# Minibinder mutants against a polymerase beta nucleotidyltransferase domain-containing protein

The target was a polymerase beta nucleotidyltransferase domain-containing protein from Methanosarcinales.

Target sequence: MDETPTTLDEIAGKIVNTIHPEKIIIFGSPAYSEPTEKSDIGILVIMETAKREIERIVVVNKLIREHRKKIDFNILVKTPAEVKHRLEICDPVISETISIGKVLARRKITHKTTKPLIT

Starting binder sequence: NEELEAIEDILIYIRSLVNEAARRLMYLLRGASPEVRQRLYRSVRAVRRALRRLIRAVEEAMEEEEQ

Predicted complex (target, then binder):
Amino acid sequence: MDETPTTLDEIAGKIVNTIHPEKIIIFGSPAYSEPTEKSDIGILVIMETAKREIERIVVVNKLIREHRKKIDFNILVKTPAEVKHRLEICDPVISETISIGKVLARRKITHKTTKPLIT
Amino acid sequence: NEELEAIEDILIYIRSLVNEAARRLMYLLRGASPEVRQRLYRSVRAVRRALRRLIRAVEEAMEEEEQ
Repeated sequence: MDETPTTLDEIAGKIVNTIHPEKIIIFGSPAYSEPTEKSDIGILVIMETAKREIERIVVVNKLIREHRKKIDFNILVKTPAEVKHRLEICDPVISETISIGKVLARRKITHKTTKPLIT
Repeated sequence: NEELEAIEDILIYIRSLVNEAARRLMYLLRGASPEVRQRLYRSVRAVRRALRRLIRAVEEAMEEEEQ
């Protein structure tokens, strides 16, 4: 993971401020990835939405367009209910992403206070 | 060009789906023979490479239209 902290912070900030996700998780390149001129990272955005999956991804793609010059993003956008369901059926993809991924931002809900936490 | 941007978004979505499917396949076939696992590994890499090339071609077309 060779992305600068500034790049990931900018990405997290754009996503948090525009679509207000519950959580953003980054996960590393898979073992089958090849060396390229761009880094290859995965992003899981967890947020409430009624949109279809393609529509969710289009929104995120627009927010991070400038950063796509340096990084190949593999974007997943799931609702909390979809994540809960995937975990209940032991989906290995979602389970692994949450288990070993790095939380880049989360919405802290404590005492009815909601505030993004970017790390 | 809005049409090229929409096509690029679709291709990036397809890439995300390919990566998700590949992660599931690697898991499901983790106990298969080394030959099967190597074929899967090479096939996934080939698909990812072809898709990367297609996305790059769309990006280049958009750059040409900006000139």

All structures and binding effects described here were predicted by computation rather than measured.

## 1. p.Val44Asp

The mutation p.Val44Asp, in binder helix 2, was predicted to destabilize the complex relative to the starting design, the first reference. Val44 had packed against target Tyr32, whereas Asp44 hydrogen-bonded to it. Binder Ala22 lost its packing on that ring, and binder Tyr41 and Arg45 lost hydrogen bonds to the loop's backbone. A carboxylate is costly to shield from water and probably suited this aromatic surface poorly.

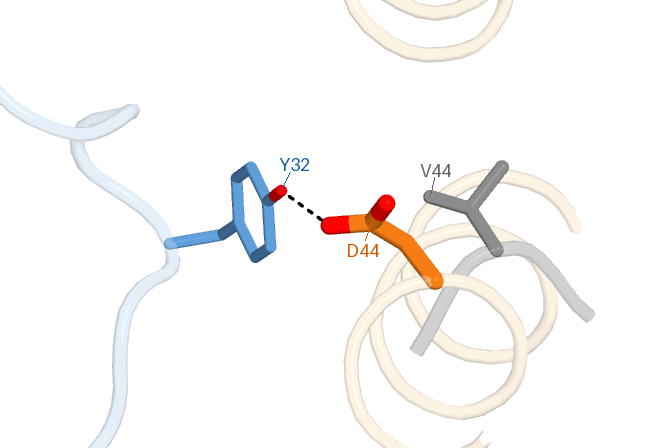
Binder p.Val44Asp beside target Tyr32, with the old side chain in gray, the new in orange and target residues in blue. Dashes in these pictures mark polar contacts in a single prediction; the text follows the consensus of the predictions, so the two can differ.

## 2. p.Glu20Gln, p.Tyr41Arg, p.Arg52Lys

Combining p.Glu20Gln, p.Tyr41Arg and p.Arg52Lys left the rank essentially unchanged, and the reference stayed. In binder helix 1, Glu20 had paired with target Lys78 but lain near the like-charged Glu53; neutral Gln20 packed on target Leu76 instead. Binder Arg41 did not replace the tyrosine's contacts with target Ala31 and Tyr32. Binder Lys52 kept the salt bridge to target Asp72 but approached the positive Lys38. Gains and losses may have cancelled.

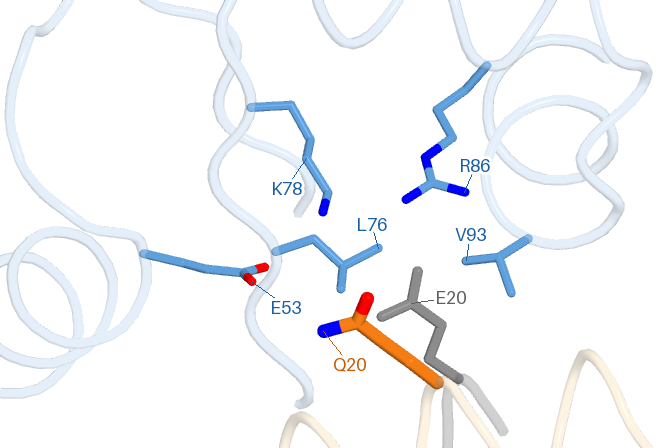
Binder p.Glu20Gln with target Glu53, Leu76, Lys78, Arg86 and Val93.

## 3. p.Tyr27Glu

With p.Tyr27Glu, in helix 1, the mutant ranked lower and was dropped. Both side chains packed on target Pro92, but an aromatic face probably complements a proline ring better than glutamate does. Hydrogen bonds from binder Arg23, Tyr41 and Arg45 to the target also disappeared.

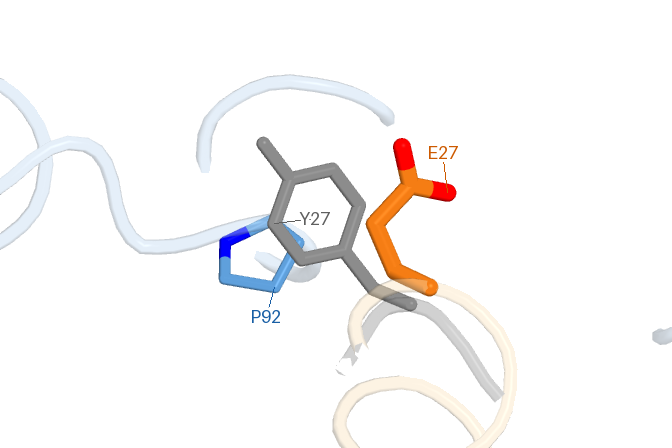
Binder p.Tyr27Glu beside target Pro92.

## 4. p.Glu5Leu, p.Ile12Leu, p.Arg45Tyr

The mutant carrying p.Glu5Leu, p.Ile12Leu and p.Arg45Tyr ranked level with the reference and was not kept. Binder Leu5 gave up a salt bridge to target Arg65, and binder Leu12 packed on target Asn61 but no longer on Arg68. Binder Tyr45 still lay against target Glu34, without the arginine's salt bridge to it or backbone hydrogen bond to target Tyr32. Binder Arg49 also lost its pairing with Glu34. These polar contacts appeared dispensable in this combination.

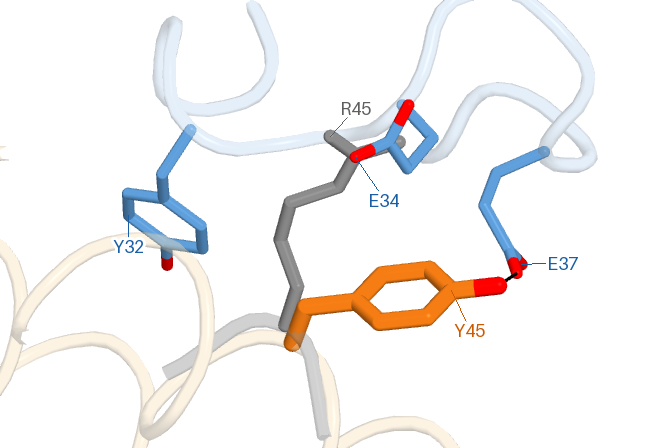
Binder p.Arg45Tyr with target Tyr32, Glu34 and Glu37.

## 5. p.Ile12Thr

No clear change in rank followed p.Ile12Thr, so the reference stood. Binder Ile12 had packed on target Asn61 and Arg68. The smaller, polar threonine kept the first contact and hydrogen-bonded to Arg68, while binder Asp9 gained a salt bridge to target Arg65. The polar gains may have just offset the reduced packing.

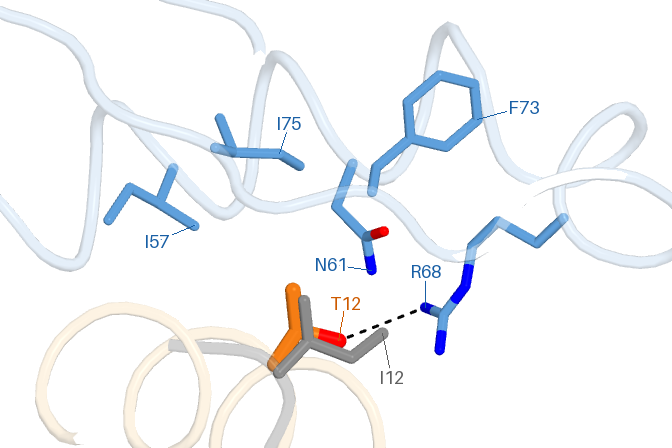
Binder p.Ile12Thr with target Ile57, Asn61, Arg68, Phe73 and Ile75.

## 6. p.Arg24Tyr, p.Tyr41Arg, p.Arg52Lys

Together, p.Arg24Tyr, p.Tyr41Arg and p.Arg52Lys were predicted to leave stability about the same and were set aside. In helix 1, Arg24 had bridged to target Asp91 while sitting near the like-charged Arg86. Tyr24 hydrogen-bonded to both and extended the packing from target Val93 to Asp91 and Pro92. Binder Arg41, however, only grazed target Tyr32, which may have cancelled any benefit. Binder Lys52 still paired with target Asp72.

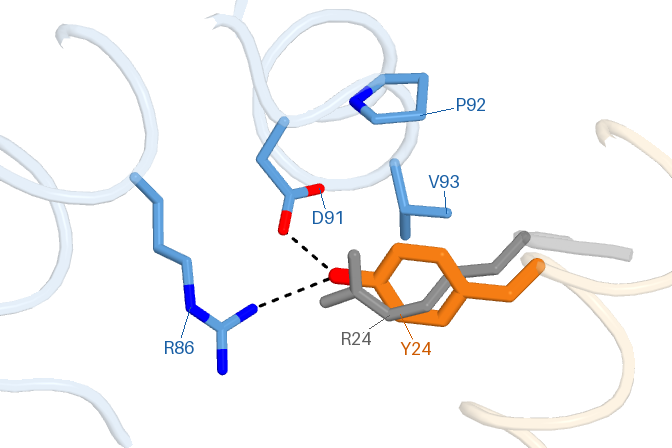
Binder p.Arg24Tyr with target Arg86, Asp91, Pro92 and Val93.

## 7. p.Glu5Lys, p.Met26Tyr, p.Arg52Lys

The combination of p.Glu5Lys, p.Met26Tyr and p.Arg52Lys ranked lower and was discarded. Reversing the charge at binder position 5 removed its contact with target Arg65. Binder Tyr26 packed on target Tyr32 as methionine had, but binder Tyr41 lost that ring, possibly through crowding. Binder Ser16 also lost its hydrogen bond to the backbone of target Ile75. Binder Lys52 retained target Asp72 and had been tolerated before, making the other mutations likelier causes.

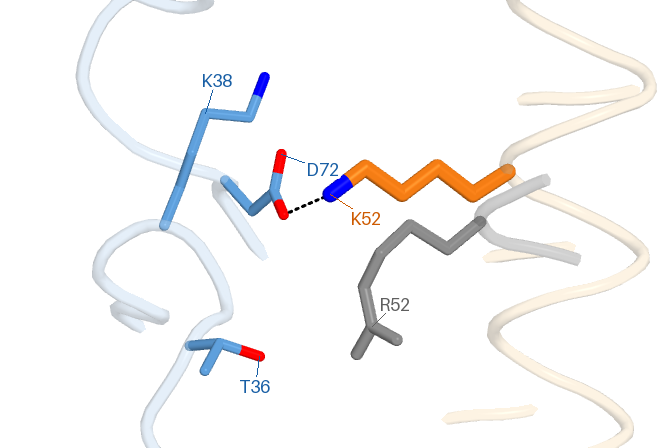
Binder p.Arg52Lys with target Thr36, Lys38 and Asp72.

## 8. p.Tyr41Gln, p.Arg45Ile, p.Arg56Tyr

Changing helix 2 by p.Tyr41Gln, p.Arg45Ile and p.Arg56Tyr produced a near tie, leaving the reference in place. Binder Gln41 kept target Tyr32 but lost Ala31, and binder Ile45 hardly reached the loop that arginine had gripped. Binder Tyr56 traded a salt bridge to target Glu37 for packing on Lys38 and a hydrogen bond to Asp72. New salt bridges, from binder Asp9 to target Arg65 and binder Arg52 to target Asp40, may have compensated.

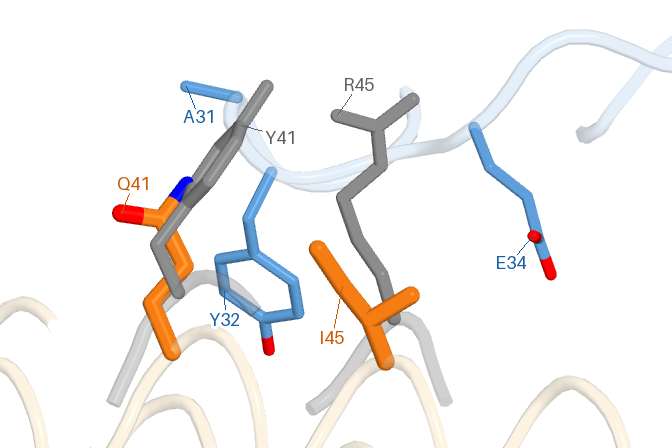
Binder p.Arg45Ile and p.Tyr41Gln with target Ala31, Tyr32 and Glu34.

## 9. p.Glu8Asp, p.Glu20Gln, p.Arg45Asn

The mutations p.Glu8Asp, p.Glu20Gln and p.Arg45Asn were jointly predicted to stabilize the complex, and this mutant became the reference. Binder Asp8 preserved the salt bridge to target Arg68, and binder Asp9 gained one to Arg65. Binder Gln20 again exchanged mixed charge interactions for packing on target Leu76. Binder Asn45 lost the salt bridge to target Glu34 but kept the hydrogen bond to the Tyr32 backbone. Shorter or neutral side chains may have let the helices settle better, though no mutation was tested alone.

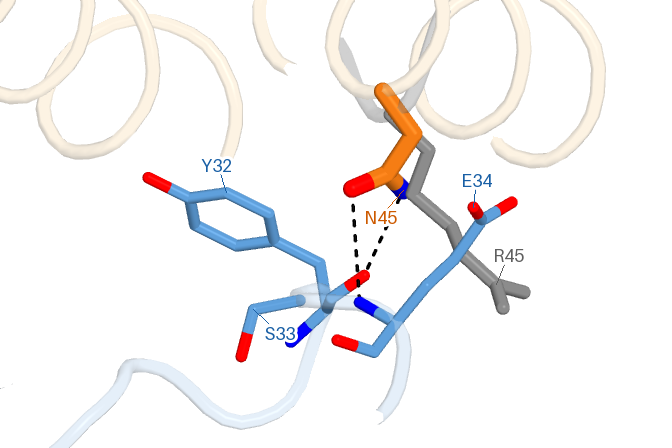
Binder p.Arg45Asn with target Tyr32, Ser33 and Glu34.

## 10. p.Glu5Asp, p.Arg23Glu, p.Arg49Phe

With p.Glu5Asp, p.Arg23Glu and p.Arg49Phe, the mutant ranked far lower and was rejected. It could not be placed reliably on the target, so its contacts were unknown. In the reference, binder Glu5 and Arg49 paired with target Arg65 and Glu34. Binder Arg23, in helix 1, packed on target Phe27, Tyr32 and Val93 and bridged to Glu96. An acid in that largely hydrophobic site, near another acid, was a plausible but unproven cause.

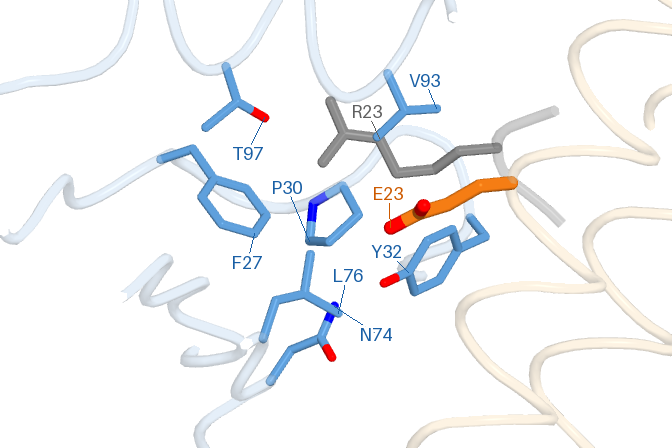
Binder p.Arg23Glu with target Phe27, Pro30, Tyr32, Asn74, Leu76, Val93 and Thr97.

## 11. p.Glu63Asp

The rank held roughly steady after p.Glu63Asp, which was not retained. Near the end of binder helix 2, glutamate had only brushed target Lys69, and aspartate only brushed Arg65. Keeping the charge at so peripheral a position probably mattered little, although some contacts shifted elsewhere.

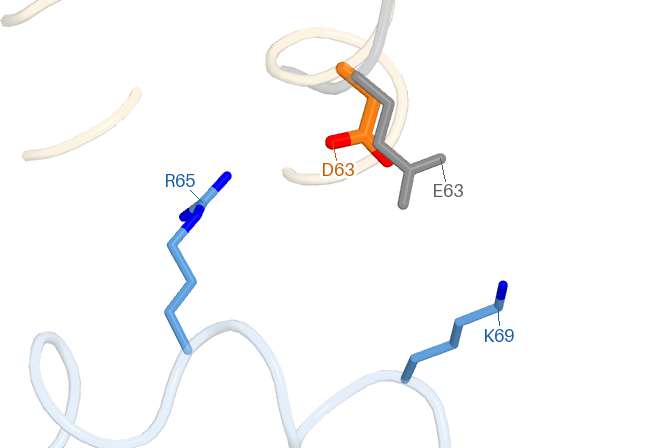
Binder p.Glu63Asp with target Arg65 and Lys69.

## 12. p.Arg49Phe

On its own, p.Arg49Phe was predicted to destabilize the complex and was dropped. A salt bridge from binder helix 2 to target Glu34 became simple packing, and binder Arg24 lost contact with target Pro92. Since mutant 4 had tolerated losing that bridge, the cost may have come from placing a hydrophobic ring against an acid. The decline was smaller than in mutant 10, implicating that mutant's other mutations too.

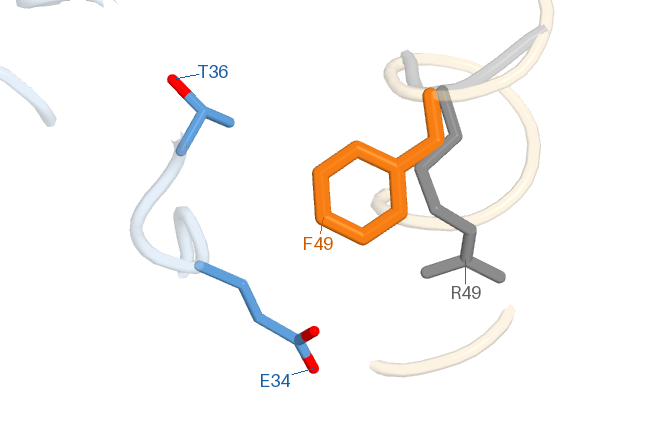
Binder p.Arg49Phe with target Glu34 and Thr36.

## 13. p.Ile12Thr

Applied to the current reference, p.Ile12Thr ranked higher and was carried forward. Threonine packed on target Asn61 just as isoleucine had. Farther along helix 1, binder Arg23 regained hydrogen bonds to target Thr97 and the Val93 backbone but stopped packing on Tyr32. The local contacts did not explain the gain, and the contrast with mutant 5 suggested that the effect depended on the surrounding sequence.

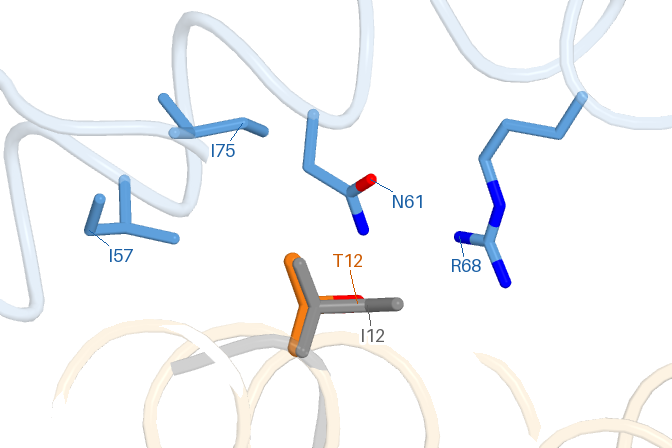
Binder p.Ile12Thr with target Ile57, Asn61, Arg68 and Ile75.

## 14. p.Arg23Val, p.Tyr41Arg, p.Ile55Gln

Adding p.Arg23Val, p.Tyr41Arg and p.Ile55Gln was predicted to stabilize the complex, giving a new reference. Binder Val23 gave up the arginine's polar bonds and its contact with target Phe27, packing instead among Tyr32, Pro92 and Val93. Binder Arg41 kept the packing on Tyr32 and added a hydrogen bond to the target Ala31 backbone, which it had not made in mutants 2 and 6. In helix 2, Gln55 rested on target Arg68, which isoleucine had scarcely reached.

Binder Asn19 and Gln20 also gained packing, on target Tyr32 and Val93 respectively. A compact hydrophobic residue at position 23 may have allowed a closer fit, but the credit belonged to the whole set.

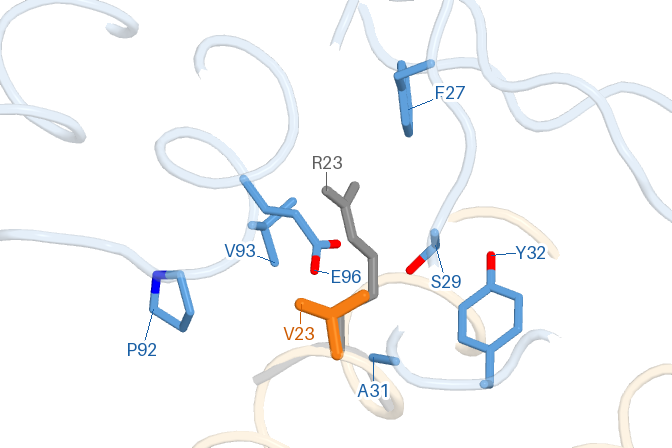
Binder p.Arg23Val with target Phe27, Ser29, Ala31, Tyr32, Pro92, Val93 and Glu96.

## 15. p.Arg52Lys

Tested alone, p.Arg52Lys ranked alongside the reference and was not adopted. Binder Lys52 kept the salt bridge to target Asp72 and added another to Asp40. Either positive side chain seemed adequate for this acidic patch.

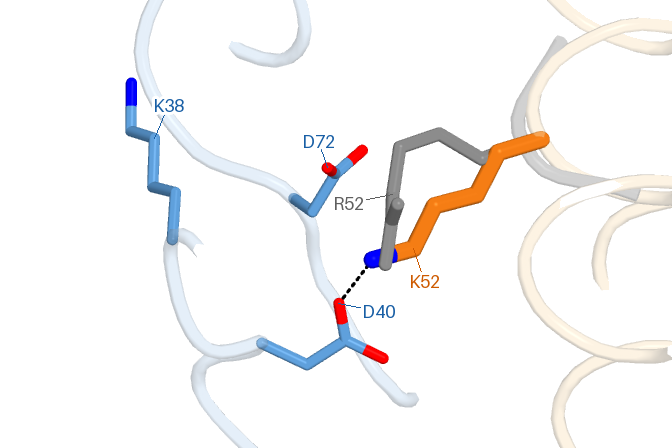
Binder p.Arg52Lys with target Lys38, Asp40 and Asp72.

## 16. p.Leu25Ile

Predicted stability was essentially unaffected by p.Leu25Ile, and the reference remained. Neither side chain at this helix 1 position made lasting contact with the target, which probably explained the indifference.

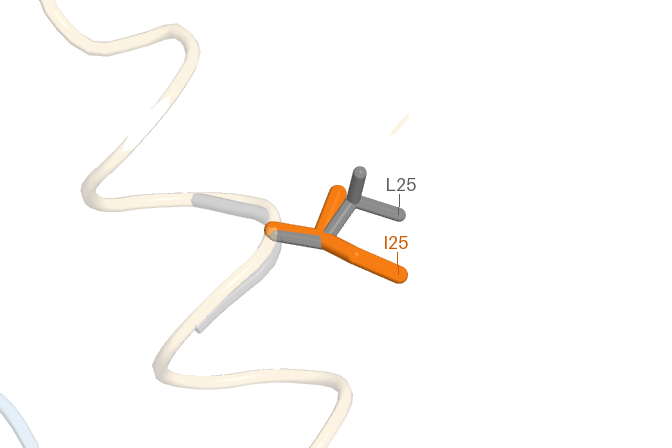
Binder p.Leu25Ile, with no target residue near enough to be drawn.

## The final design and what the target wants

Mutant 14 was the best overall and ranked far higher than the start, with a confidently predicted interface. It carried p.Glu8Asp, p.Ile12Thr, p.Glu20Gln, p.Arg23Val, p.Tyr41Arg, p.Arg45Asn and p.Ile55Gln.

Final binder sequence: NEELEAIDDILTYIRSLVNQAAVRLMYLLRGASPEVRQRLRRSVNAVRRALRRLQRAVEEAMEEEEQ

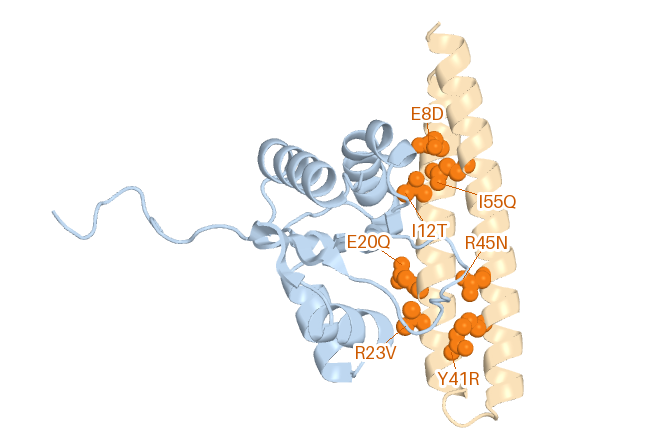
The final complex, with the target in pale blue, the binder in pale orange and side chains that differ from the start as orange spheres.

The predictions favored nonpolar cover for target Tyr32, Pro92 and Val93, supplied by binder Val23 and Tyr27, with neutral Gln20 against target Leu76. Binder Arg41 and Asn45 hydrogen-bonded to the backbone of the Tyr32 loop. Binder Thr12 suited target Asn61, while binder Tyr13 packed on target Ile54 and Ile57, and binder Ser16 and Asn19 hydrogen-bonded to the target strand at Ile75 and Asn74. Support for most of these came from combined mutations or modelled contacts alone.

Around that center, the models favored complementary charges: binder acids at 8, 9 and 59 facing target Lys62, Arg65 and Arg68, and positive binder residues at 15, 48 and 52 facing target Asp40 and Asp72. They disfavored aspartate at binder position 44, glutamate at 27 and phenylalanine at 49. Glutamate at 23 and the pairing of Lys5 with Tyr26 also looked worth avoiding, though they appeared only alongside other mutations.